The target is a PilZ domain-containing protein from Nitrospirota: MEGRKHTRFAVQLPVSFSGDQLSDGGTILNVSAEGCAITSDTVVGVAVYLQLTMQLREREEPVQVDLAAVRWVSKSRFGVEFIKIRPEEGERLKKFVKVLESTT

The starting antibody Fv, numbered sequentially along each chain: VH: QVQLQESGPGLVKPSETLSLTCTVSGGSVSDSSYFWGWIRQPPGKGLEWIGSIFDPRDINYNPSLKSRVTISVDTSKNQFSLKMNSMTAADTAVYYCARQKFVIIDSYPGTLVFYLDYWGQGTLVTVSS VL: QSALTQPPSVSGAPGQRVAISCTGSSANIRGGKSIHWYQQLPRTAPKLLIYGNSKRPSGVPDRFSGSQSGTSASLVITGLQPEDEADYFCQSNDGSAGGLVFGTGTKVTVL

All structures and binding outcomes here are computed by a predictive model, and none comes from an experiment.

Trial 1 makes the replacements VH S32→D and VH F54→L, where serine hydrogen-bonds to target K84 and phenylalanine rests against target I83. The pair is predicted to boost binding and is kept. VH D32 forms a salt bridge with K84, VH S33 gains a hydrogen bond to the same lysine, and leucine still covers I83. Charge pairing is a plausible reason, though neither replacement is tested alone.

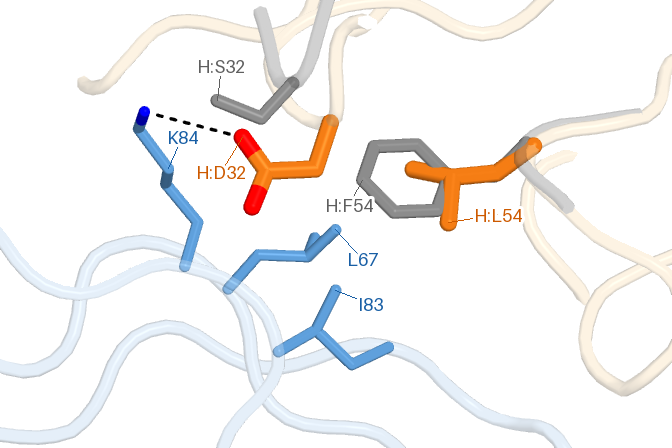
VH S32→D and VH F54→L near target I83 and K84, with old side chains gray, new ones orange and target residues blue. Here and below, any dashes link polar atoms that lie close in one sampled model; the description keeps to bonds found in a majority of the models.

Trial 2 combines VH D58→S with VL G98→P. The aspartate hydrogen-bonds to target Y49 and pairs with target R71, while the glycine only grazes Y49. The result is predicted to be beneficial, and both carry forward. Serine hydrogen-bonds to R71, both new residues lie against Y49, and VH N60 reaches the backbone of target A47. Proline may help by stiffening its loop and offering the tyrosine a nonpolar surface.

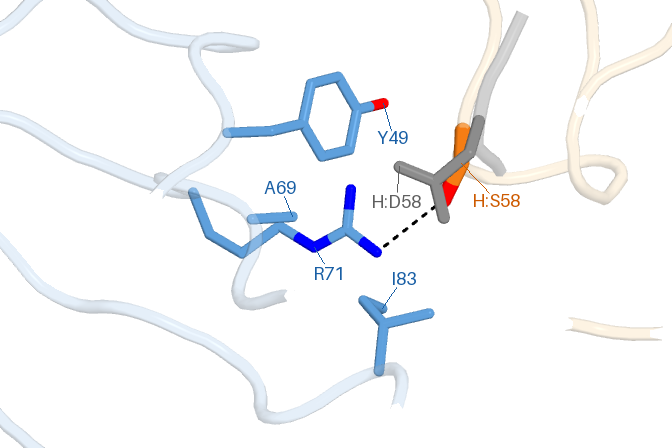
VH D58→S near target Y49 and R71.

Trial 3 tries VH S33→D and VH S58→H, replacing serines that hydrogen-bond to target K84 and R71, respectively. Predicted binding diminishes relative to the best design so far, so both serines stay. The aspartate pairs with K84, and histidine bonds to R71 and target E81, but VH N60 loses target A47. The added contacts leave the decline without a clear explanation.

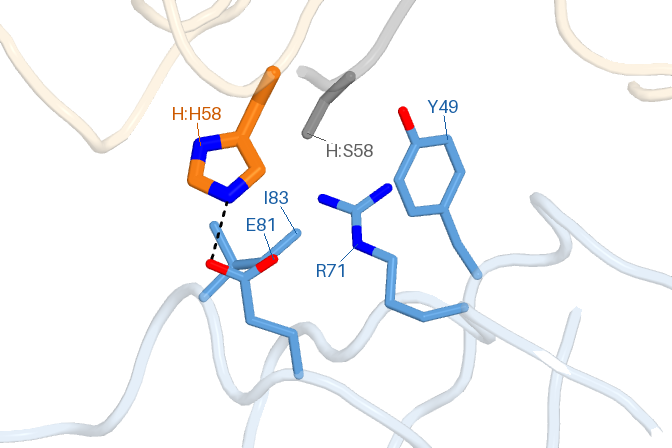
VH S58→H among target Y49, R71, E81 and I83.

Trial 4 pairs VH S58→H with VH I104→T, whose isoleucine lies against target Q51 and D66. This is predicted to be deleterious and is dropped. Histidine bonds to target E81 and threonine to Q51, but hydrogen bonds to target S18, A47 and R71 disappear. Such scattered losses suggest a shift in how the antibody sits.

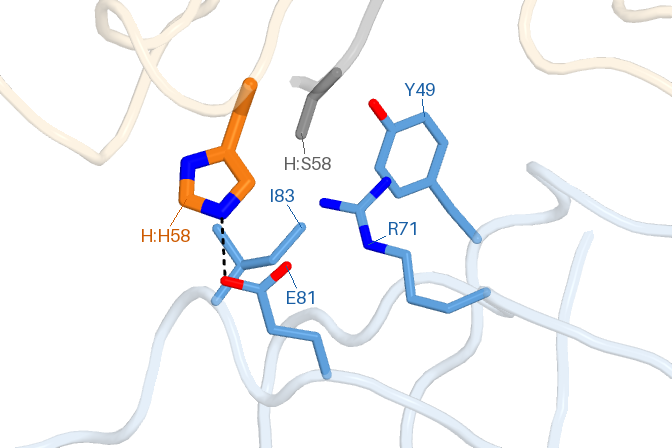
VH S58→H beside target R71, E81 and I83.

Trial 5 introduces VH F35→G and VH N60→Y. The phenylalanine contacts target Y49 and L67, and the asparagine hydrogen-bonds to target A47 and Y49. The pair is predicted to diminish binding greatly and is discarded. The antibody cannot be placed reliably, so new contacts are unknown. Glycine may leave a cavity, or tyrosine may crowd the site.

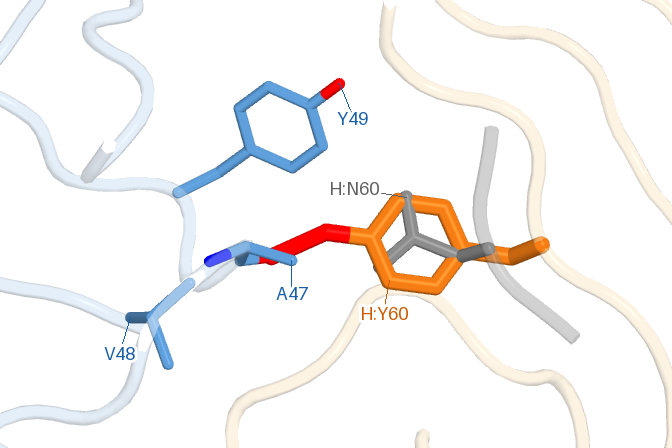
VH N60→Y near target A47, V48 and Y49.

Trial 6 makes VH R57→Y and VH F114→Y. The arginine forms a salt bridge with target E81 despite the nearby positive charge of target R71, and the phenylalanine brushes target Y49 and L67. A strongly deleterious effect is predicted, and neither is kept. The modelled arrangement is too uncertain to interpret, although tyrosine cannot replace the arginine's charge.

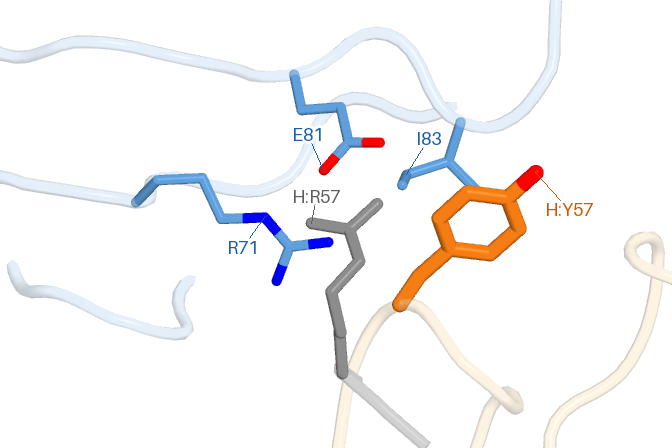
VH R57→Y, overlaid on the earlier design's pose, near target R71, E81 and I83.

Trial 7 revisits VH S33→D alongside VH I59→V, VH V113→A and VL D94→T. The serine bonds to target K84, the isoleucine skims target Y49, and the others lightly touch target D20. The set is predicted to diminish binding and is left behind. VH D33 again pairs with K84, VH V59 stays marginal, and VH A113 and VL T94 make no lasting contact. A second carboxylate beside VH D32 may be redundant, but its effect is not isolated.

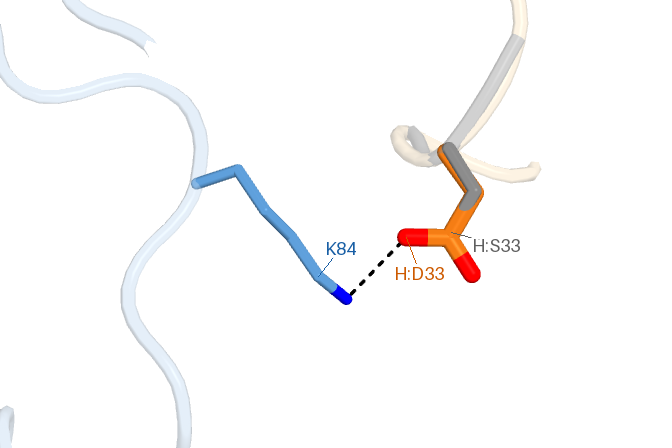
VH S33→D beside target K84.

Trial 8 brings VH P56→K, VL R30→G, VL N93→R and VL S96→N. The proline has no steady contact, the asparagine rests on target D20, and the arginine and serine graze target Q21 and V48, respectively. Together they are predicted to boost binding, and all join the best design so far. VL R93 hydrogen-bonds to the backbone of target Y49. VL N96 bonds to the D20 backbone, pairs main chain to main chain with Y49, and nestles against target L22 and V48. Since VH K56 and VL G30 make no steady contact, the gain probably comes from VL R93 and N96 engaging the target's backbone.

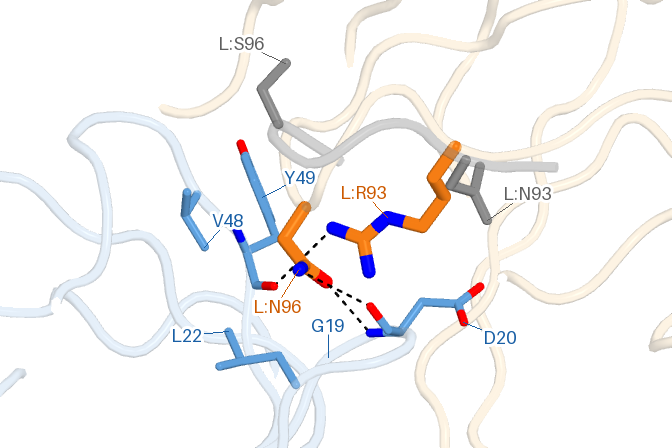
VL S96→N and VL N93→R near target D20, L22, V48 and Y49.

Trial 9 tests VH I104→T with VL S34→T. The isoleucine contacts target Q51 and D66, and the serine's backbone bonds to target D20. The prediction is deleterious, leaving the best design so far unchanged. The threonines add hydrogen bonds to Q51 and D20, but contact with D66 goes, as does that between VH P109 and target S23. The polar gains may not repay the lost packing.

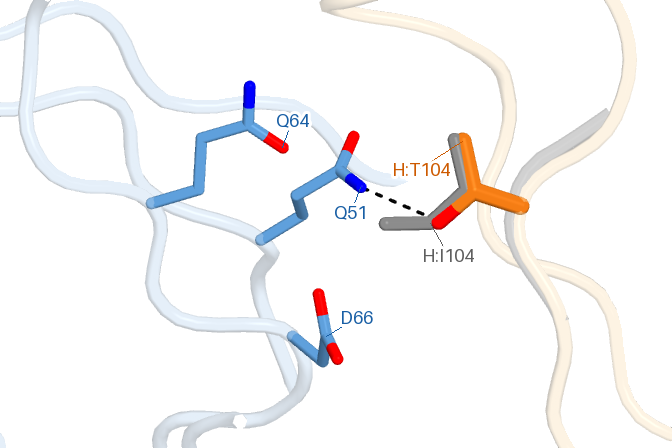
VH I104→T near target Q51, Q64 and D66.

Trial 10 makes VH G110→N, where the backbone bonds to target S18, and VL P98→F, where proline meets target Y49. Binding is predicted to diminish, so neither stays. Phenylalanine spreads across target A47, V48, Y49 and A69, but the S18 bond is lost, along with bonds from VL R93 and N96 to the target's backbone. Extra bulk plausibly displaces loops that already fit closely.

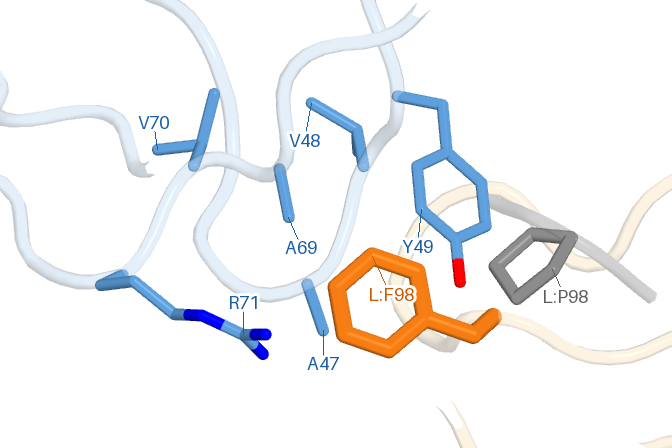
VL P98→F among target A47, V48, Y49 and A69.

Trial 11 combines VH S58→T, VH L112→I and VL N96→S. The serine now makes only glancing contacts. The leucine sits among target G19, Y49, L50 and L67, and the asparagine bonds to the backbone of target D20 and Y49. The combination is predicted to be highly deleterious and is dropped. Threonine bonds to target R71, but VH I112 and VL S96 scarcely reach the target. Isoleucine's branching near the backbone may fit poorly, and serine probably gives back part of the gain from trial 8.

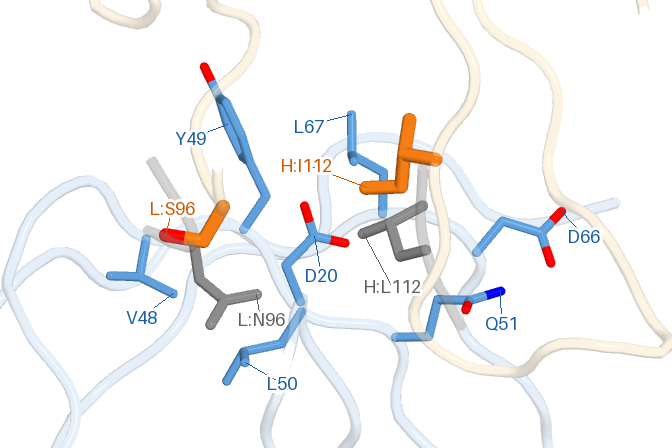
VH L112→I and VL N96→S near target D20, Y49, L50 and L67.

Trial 12 applies VH S58→H, VH I104→T and VL S34→T. Beforehand, VH S58 skims target Y49, R71 and I83, while the other positions meet target Q51, D66 and D20. This set is predicted to boost binding and carries forward. Histidine bonds to target E81 and leans on I83, VL T34 adds a bond to D20, and VH T104 only brushes Q51. Meanwhile, VH L54 leaves I83 and VH S33 loses its bond to target K84. Histidine alone separates this variant from trial 9, so it earns credit in this setting. Trials 3 and 4 suggest that its value depends on the accompanying residues.

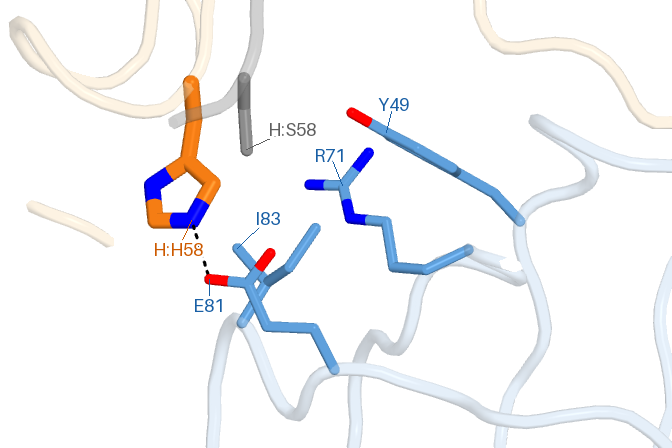
VH S58→H with target Y49, R71, E81 and I83.

Trial 13 tries VH F35→M and VH N60→M, replacing a ring against target Y49 and L67 and an amide bonded to Y49. The pair is predicted to be deleterious and is not retained. VH M60 touches Y49 without a hydrogen bond, VH M35 hardly reaches L67, and VH L112 and F114 both lose Y49. The ring at VH 35 may hold this hydrophobic cluster together.

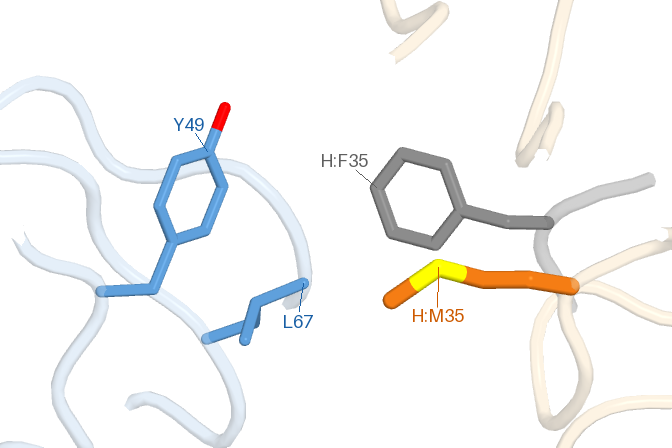
VH F35→M near target Y49 and L67.

Trial 14 makes VL T34→P, VL R93→A and VL P98→L. The threonine bonds to target D20, the arginine bonds to the backbone of target Y49, and the proline lies against that tyrosine. Predicted binding diminishes sharply, and the set is discarded. No dependable arrangement emerges. Proline's lack of a backbone NH and alanine's lack of a side-chain donor could both contribute.

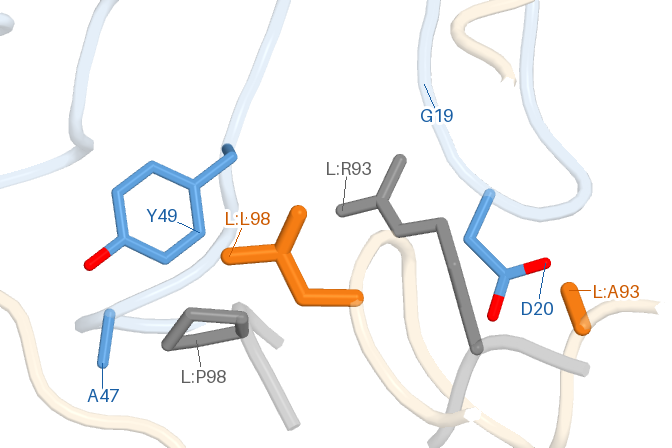
VL P98→L and VL R93→A near target D20, A47 and Y49.

Trial 15 pairs VH F102→M with VH Y108→N. The phenylalanine spans target L67 and K84, whereas the tyrosine just grazes target S16. These replacements are predicted to be severely deleterious and are dropped. Methionine retains only L67, asparagine makes no steady contact, and VH D32 loses its salt bridge to K84. The ring may position the lysine for that charge pair.

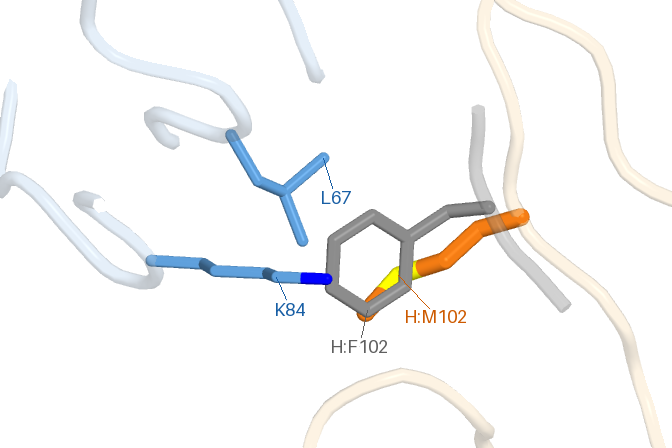
VH F102→M beside target L67 and K84.

Trial 16 tests VH S33→Y and VL P98→F, where serine lightly touches target K84 and proline rests on target Y49. The pair is predicted to diminish binding and is not adopted. Tyrosine bonds to target D66, and phenylalanine again covers the patch around Y49. However, VH F35 loses Y49, VH G110 loses target S18, and VH L112 loses target L67. As in trial 10, added bulk seems to cost established contacts.

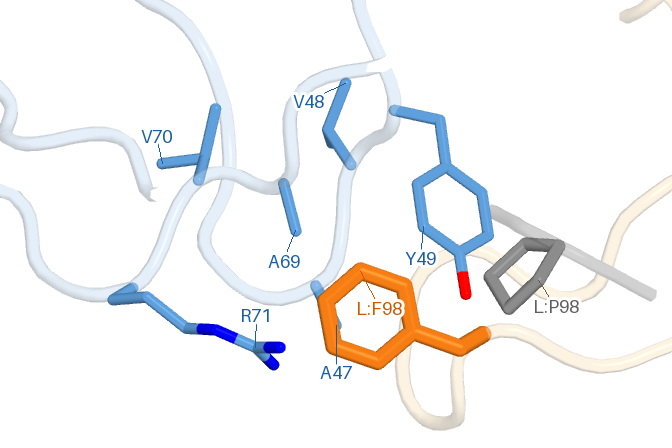
VL P98→F near target A47, V48, Y49 and A69.

The best design overall comes from trial 12, with a confidently modelled interface and far better predicted binding than the start: VH: QVQLQESGPGLVKPSETLSLTCTVSGGSVSDDSYFWGWIRQPPGKGLEWIGSILDKRHINYNPSLKSRVTISVDTSKNQFSLKMNSMTAADTAVYYCARQKFVTIDSYPGTLVFYLDYWGQGTLVTVSS VL: QSALTQPPSVSGAPGQRVAISCTGSSANIGGGKTIHWYQQLPRTAPKLLIYGNSKRPSGVPDRFSGSQSGTSASLVITGLQPEDEADYFCQSRDGNAPGLVFGTGTKVTVL

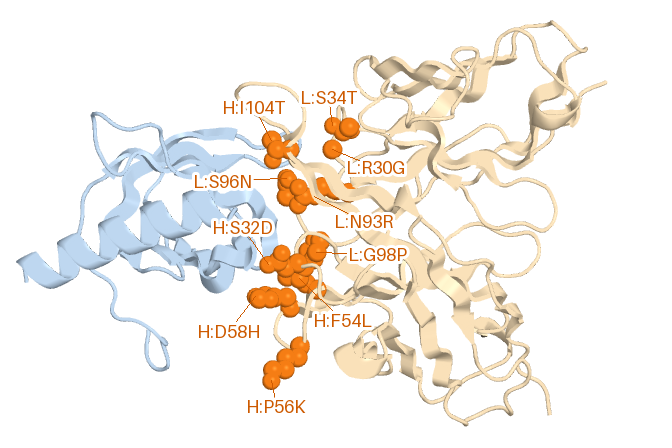
The final complex, with the target pale blue, the binder pale orange and side chains that differ from the start as orange spheres.

The predictions favor a hydrophobic center over target Y49 and L67, with aromatic rings at VH 35, 102 and 114, leucine at VH 112 and a compact proline at VL 98. Around it they favor an acid at VH 32 for target K84, and VH R57 and H58 for target E81, although the histidine is favored in only one tested combination. Hydrogen bonds complete the modelled interface: VH G110 to target S18, VH N60 to target Y49, VL T34 to target D20, and VL R93 and N96 to the target's backbone.

The predictions disfavor variants that remove the rings at VH 35 or 102, put isoleucine at VH 112, enlarge VL 98 or VH 110, add an acid at VH 33, or give up VH R57 or VL R93. Because these replacements come in groups, each preference is an inference. Preserving the hydrophobic center and the backbone hydrogen bonds generally fares better in the predictions than adding contacts at their expense.